# Designing a minibinder against RimP

The target is ribosome maturation factor RimP from Cytophaga, a bacterial protein that helps assemble the small ribosomal subunit. The site consists of an exposed strand edge, a helix beside it, and neighboring strand and loop residues.

Target sequence: MSKQELEIKTYVSDLLQERAELFLVDIAFSGTHSRRKILVILDKDSGILIDECGEFSRALGNLIEENNLFGDNAYVLEVSSPGMDRPLLVSRQYKRRIGNTLSFLLNDGTQFDAVLESVSEEGVVVMPAPQKVKKSNKKEAVVDVAIEPRKLRFEEIKKCNLIVSFK

Starting minibinder, 88 residues: MKFKKIKKVEDKDKYVAYVNENGKLELKEGAELVDSDELGLSFVIDSEEIADEITDVYMKYFLPIEPKATLRFRLKDGSKSFIREVRR

A model of the two together, with the target as the first chain:
Amino acid sequence: MSKQELEIKTYVSDLLQERAELFLVDIAFSGTHSRRKILVILDKDSGILIDECGEFSRALGNLIEENNLFGDNAYVLEVSSPGMDRPLLVSRQYKRRIGNTLSFLLNDGTQFDAVLESVSEEGVVVMPAPQKVKKSNKKEAVVDVAIEPRKLRFEEIKKCNLIVSFK
Amino acid sequence: MKFKKIKKVEDKDKYVAYVNENGKLELKEGAELVDSDELGLSFVIDSEEIADEITDVYMKYFLPIEPKATLRFRLKDGSKSFIREVRR
Repeated sequence: MSKQELEIKTYVSDLLQERAELFLVDIAFSGTHSRRKILVILDKDSGILIDECGEFSRALGNLIEENNLFGDNAYVLEVSSPGMDRPLLVSRQYKRRIGNTLSFLLNDGTQFDAVLESVSEEGVVVMPAPQKVKKSNKKEAVVDVAIEPRKLRFEEIKKCNLIVSFK
Repeated sequence: MKFKKIKKVEDKDKYVAYVNENGKLELKEGAELVDSDELGLSFVIDSEEIADEITDVYMKYFLPIEPKATLRFRLKDGSKSFIREVRR
């Protein structure tokens, strides 16, 4: 990790201390020496707005310029909301998704969809989606799966995505 | 923001965003400049790849003339919004 990257992380941390409603989702560095890209992904419990991204970008850009971090080399500074197709990366993102269906991949390889019921500091409570069973016999082939709330600790979750329905 | 004439036109048939013969940003179907003010340029785009095309135009052709450009992007489907500042 370069000195510039550490300094930018420090600037981001400092700016967020004054903007308590915002939280960092991700920060990434890419590109070459002559064209670096800085990506800062932010969110807010009510959903971050483009104007809020713009204000943060201006403040961060000013710190980069005041400290002459890149000299005359060009760079791209991007400040972004999370996309809807991006995995949930930090626990605070889950609060907004209560009532939504999420796709879970656990560290043990288990995959399933579930409705998010609640969020705590340690994890979430979800209601798994009912499993449909296809049977060929003519009797009522309803499988009575006891669908019960399931508690997941965040450290059990390898990946979690919002399932978006258009209708 | 004012655009100065750019002497070189590249890849106009390949990309949604390019510099035309008059040195101005040209957008094909898939991107629309919807606002321009002192804080920057605002675009509605079909995909994030188009934002990369617009960014490349600014890095290659406009940054040598202007030291900073603020580009605001919204995906047409509403899924994402972001700011890119291109600077030298």

All structures and binding effects here are computed, not measured in a laboratory.

The binder's last strand pairs with the target through backbone hydrogen bonds to target Tyr75, Leu77, Val79 and Ser81, while its second helix meets target Arg35 and Val76. Each mutant is built on and compared with the template, meaning the best design so far.

## Val16Pro

In which direction does Val16Pro move binding?

Prediction: Downward; binding deteriorates.

Binder position 16 lies in a loop, where neither residue makes lasting contact with the target, so contacts do not explain the loss. Proline may constrain the loop unfavorably. The template keeps valine.

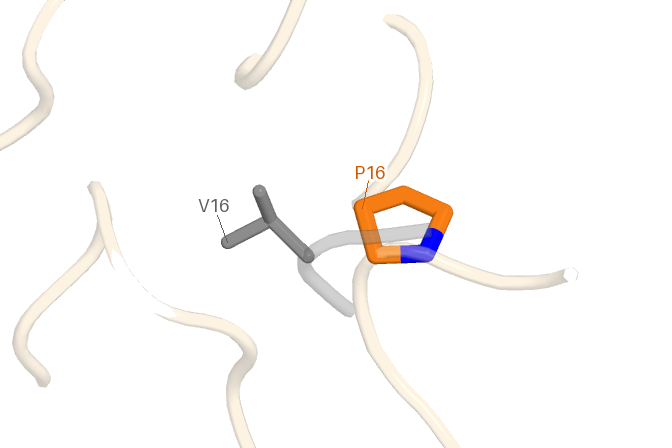
Val16Pro, with the old binder overlaid on the new pose and no target residue near enough to draw; close-ups show old side chains gray, new ones orange and target residues blue. Here and below, any dashes link polar atoms that lie close in one sampled model; the description keeps to bonds found in a majority of the models.

## Lys80Glu

Does Lys80Glu undermine what the template already does well?

Prediction: Yes, it undermines binding.

Binder Lys80, at the start of the last strand, rests against target Gly83, which glutamate only grazes. Next door, binder Ser81 loses its backbone hydrogen bonds to target Ser81, suggesting that this end of the pairing loosens. Lysine stays.

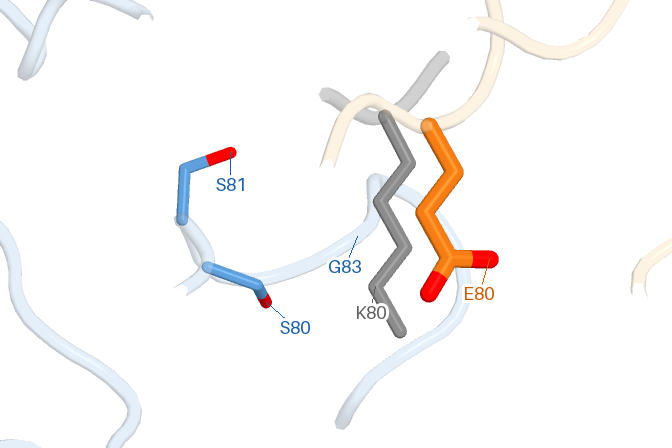
Lys80Glu with target Ser80, Ser81 and Gly83.

## Glu85Met

Does Glu85Met make the binder stick better?

Prediction: No, binding stays roughly where it was.

In the last strand, methionine gives up glutamate's hydrogen bond to target Ser57 but still lies against that residue and keeps the backbone bond to target Leu77. It adds packing with Leu77, and binder Val86 settles against target Val76. The new packing may simply offset the lost bond, and the template is unchanged.

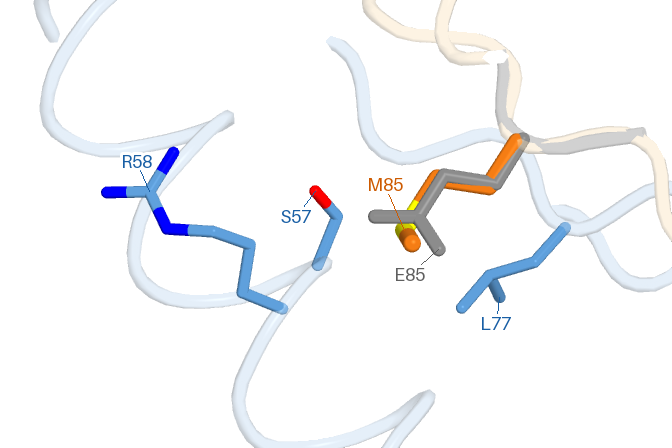
Glu85Met with target Ser57, Arg58 and Leu77.

## Met59Lys and Lys80Pro

With Met59Lys and Lys80Pro together, is the binder stronger or weaker?

Prediction: Much weaker.

In the template, Met59 on the second helix lies against target Arg35 and Val76, and Lys80 against target Gly83. The mutant cannot be placed reliably on the target, so its contacts are unknown. Lysine could repel Arg35 and proline could distort the strand, but their effects cannot be separated. Neither is kept.

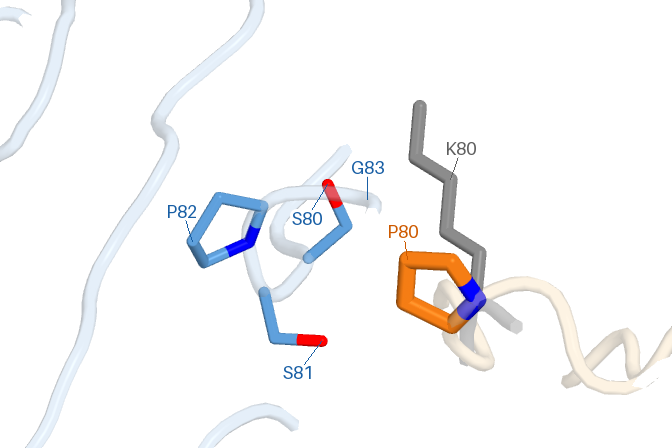
Lys80Pro with target Ser80, Ser81, Pro82 and Gly83.

## Val16Asn

If we introduce Val16Asn, does binding go down?

Prediction: No, it holds steady.

Like valine, asparagine in this loop forms no persistent target contact. Its tolerance suggests that the earlier loss reflects something about proline more than a need for valine. The template remains the starting design.

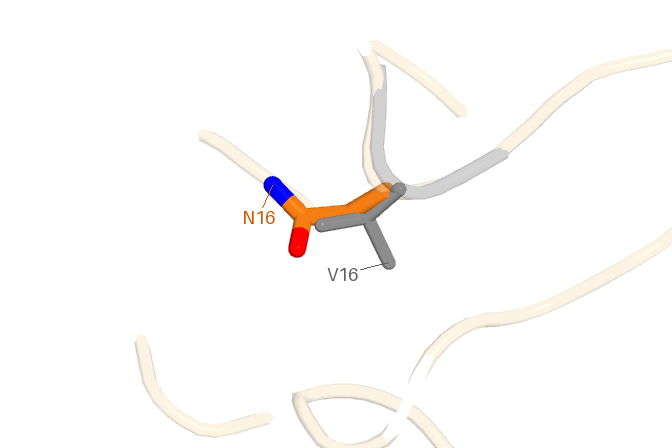
Val16Asn, with no target residue near enough to draw.

## Leu63Phe

Does Leu63Phe compromise binding?

Prediction: No, binding is intact and about the same.

From the binder's second helix, both side chains only brush target Ala74, so the larger ring seems to find little extra surface. Binder Glu85 gains packing with target Leu77, without evident benefit. Leucine stays.

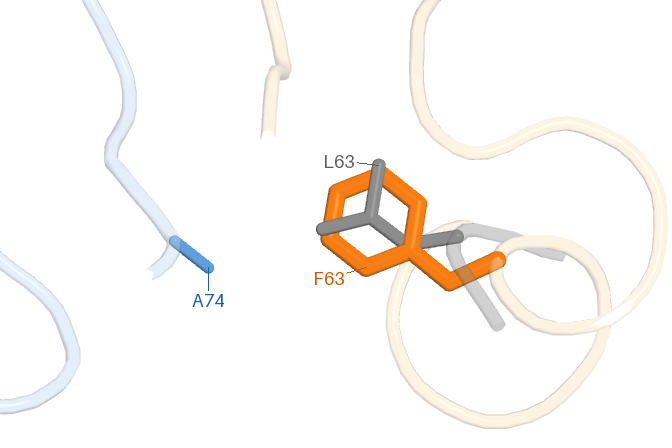
Leu63Phe with target Ala74.

## Met59Phe

Which way does binding move with Met59Phe?

Prediction: Upward; binding improves.

On the same helix, methionine contacts target Arg35 and Val76, whereas phenylalanine contacts Arg35 and Ala74. A flat, rigid ring may fit the long arginine side chain and the small alanine better than flexible methionine does. This mutant becomes the template.

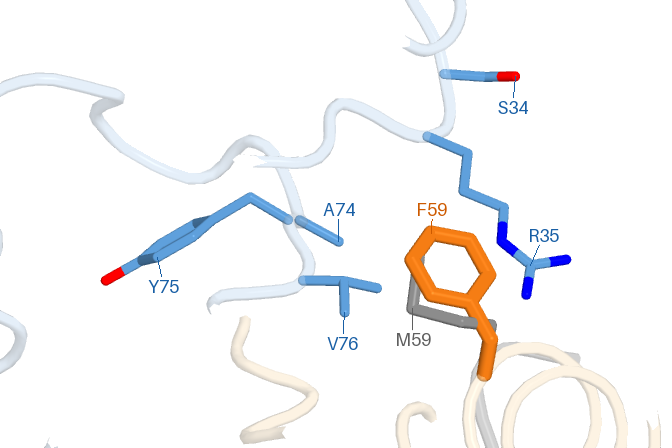
Met59Phe with target Ser34, Arg35, Ala74, Tyr75 and Val76.

## Arg74Glu

Does Arg74Glu undercut the new template?

Prediction: No, it keeps pace.

Binder Arg74, in the fifth strand, has no stable target contact in the template. Glutamate reaches target Ile50, and binder Ile83 gains contact with target Ser57. A charged group has little to offer a nonpolar isoleucine, which may explain the lack of gain. Arginine stays.

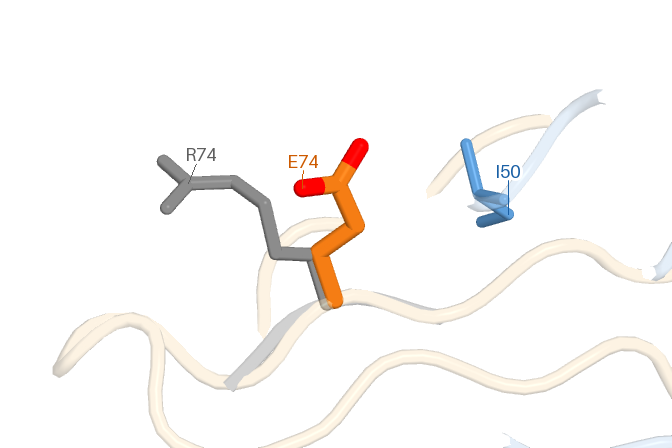
Arg74Glu with target Ile50.

## Val86Glu

Would Val86Glu help the binder hold on to RimP?

Prediction: No, it makes binding worse.

Binder Val86, in the last strand, only skims target Tyr75 and Val76. Glutamate forms a salt bridge with target Arg35 and contacts target Ala74. However, binder Asp56 loses its own bridge to Arg35, binder Phe59 leaves Ala74, and binder Thr55 leaves Val76. The glutamate appears to compete with the second helix for its partners, and it is not kept.

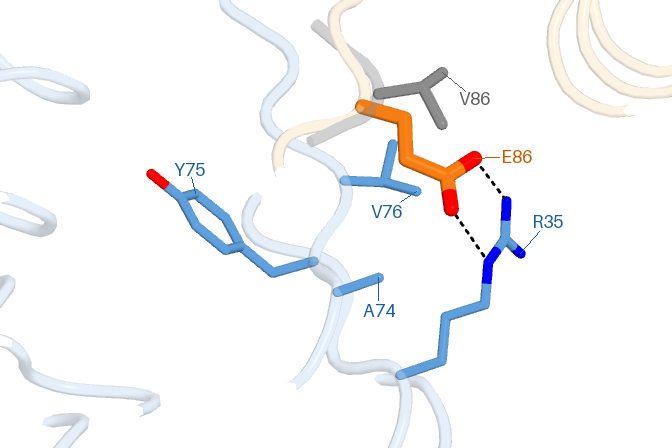
Val86Glu with target Arg35, Ala74, Tyr75 and Val76.

## Arg87Glu

Would you call the Arg87Glu mutant a stronger or weaker binder?

Prediction: Far weaker.

Binder Arg87, at the end of the last strand, forms a salt bridge with target Glu65 and lies against target Gly61 and Tyr75. Glutamate keeps the packing and backbone bond with Tyr75 and even adds a hydrogen bond to it, but brings a negative charge close to Glu65. Repulsion in place of attraction is the likely cost, and binder Thr55 also loses contact with target Val76. Arginine stays.

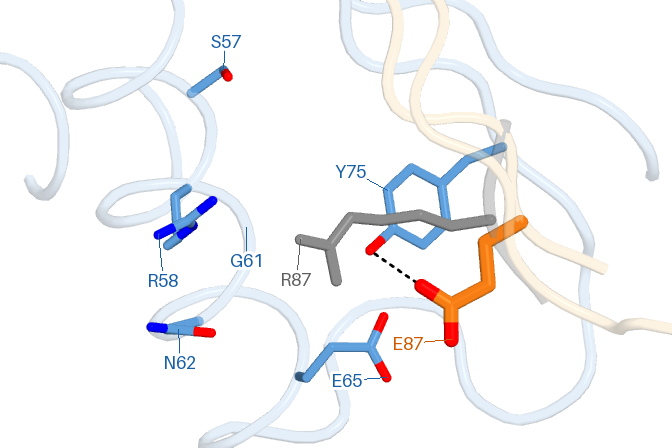
Arg87Glu with target Ser57, Arg58, Gly61, Asn62, Glu65 and Tyr75.

## Arg87Gly

If we introduce Arg87Gly, does binding fall?

Prediction: Yes, it drops.

Glycine retains only the backbone bond to target Tyr75. Binder Ile83 and Glu85 gain packing with target Ser57 and Leu77, respectively, while binder Thr55 again leaves target Val76. The loss is milder than with glutamate, consistent with removing the salt bridge without adding repulsion. The template is unchanged.

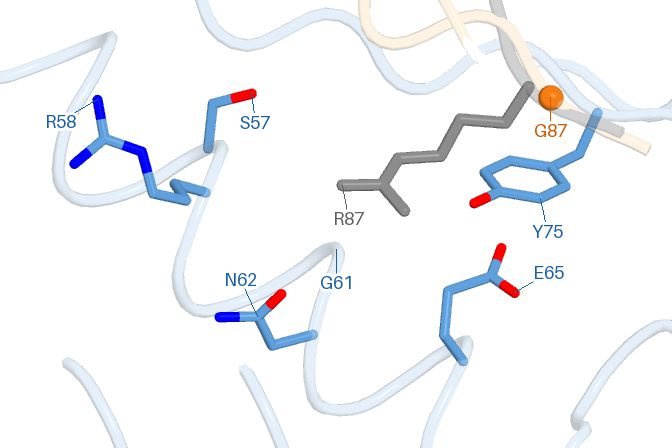
Arg87Gly with target Ser57, Arg58, Gly61, Asn62, Glu65 and Tyr75.

## Asp56Leu

Is binding compromised by Asp56Leu?

Prediction: Yes, it is compromised.

Binder Asp56 links the second helix to target Arg35 through a salt bridge. Leucine cannot pair with that charge and finds no lasting contact of its own. As with Val86Glu, losing this bridge accompanies weaker predicted binding, so it probably matters. Aspartate stays.

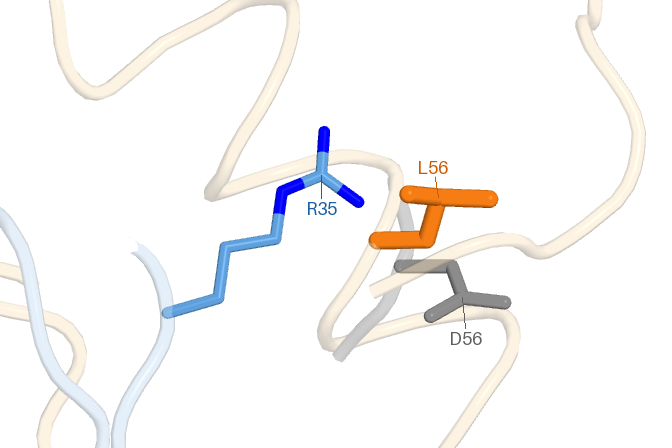
Asp56Leu with target Arg35.

## Ile6Val and Glu85Met

In which direction do Ile6Val and Glu85Met together shift binding?

Prediction: Upward; binding improves.

Binder position 6, in a loop, has no persistent target contact before or after. Met85 loses glutamate's hydrogen bond to target Ser57, lies along target Ser57, Arg58 and Leu77, and keeps the backbone pairing.

Elsewhere, binder Leu39 meets target Arg58, binder Ile83 meets target Ser57, and binder Ser81 adds a backbone hydrogen bond to target Ser80. Binder Thr55 and Arg87 lose contact with target Val76 and Gly61, respectively.

Broader packing on the target helix may help. Still, Glu85Met alone is neutral on the starting design and Ile6Val is untested alone, so neither can take the credit. Both enter the template.

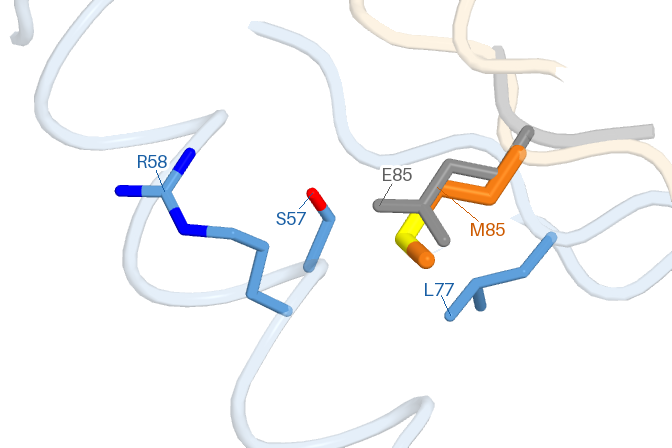
Glu85Met in the double mutant, with target Ser57, Arg58 and Leu77.

## Phe3Leu

Does Phe3Leu undermine the template's hold on the target?

Prediction: No, it keeps pace.

Neither side chain at this binder loop position consistently reaches the target, which fits a neutral result. Phenylalanine stays.

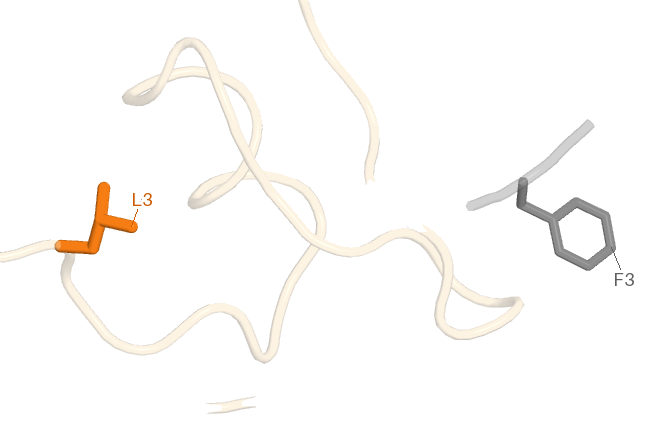
Phe3Leu, with the old binder overlaid on the new pose and no target residue near enough to draw.

## Ile83Val

Does Ile83Val make the binder stick more tightly?

Prediction: Yes, it improves binding.

In the middle of the last strand, valine keeps isoleucine's packing with target Ile50, Cys53 and Gly54 and its backbone bond to target Val79. Contact with target Ser57 disappears, as does the bond from binder Ser81 to target Ser80. These losses do not explain the gain, though a smaller, strand-favoring side chain may fit more easily against the target helix. The mutation is kept.

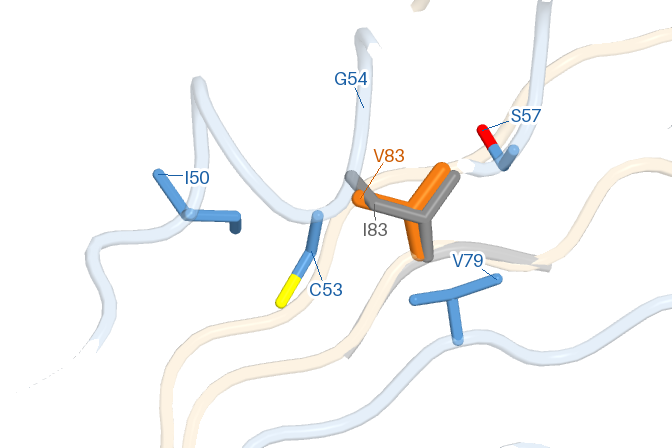
Ile83Val with target Ile50, Cys53, Gly54, Ser57 and Val79.

## What RimP wants from a binder

The best design carries Ile6Val, Met59Phe, Ile83Val and Glu85Met. It is predicted to bind far better than the starting design, with a confidently modelled interface.

Final sequence: MKFKKVKKVEDKDKYVAYVNENGKLELKEGAELVDSDELGLSFVIDSEEIADEITDVYFKYFLPIEPKATLRFRLKDGSKSFVRMVRR

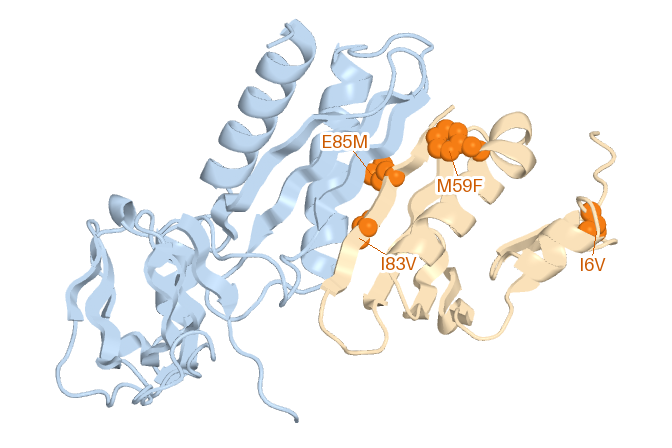
The final complex, with the target pale blue, the binder pale orange and side chains that differ from the start as orange spheres.

The predictions favor a binder strand whose positions 81, 83, 85 and 87 pair with the target backbone. Along it, they favor small, nonpolar valine at 83 against the target helix and positive arginine at 87 beside target Glu65. Position 85 accepts glutamate or methionine, and position 80 prefers lysine to glutamate. Binder Phe82 and Arg84 both contact target Glu78, the latter through a salt bridge, though neither is tested by mutation.

On the second helix, the predictions favor an acidic residue at 56 and an aromatic one at 59, both engaging target Arg35. They disfavor glutamate at binder positions 80, 86 and 87, glycine at 87, leucine at 56, proline at 16, and the pairing of Met59Lys with Lys80Pro.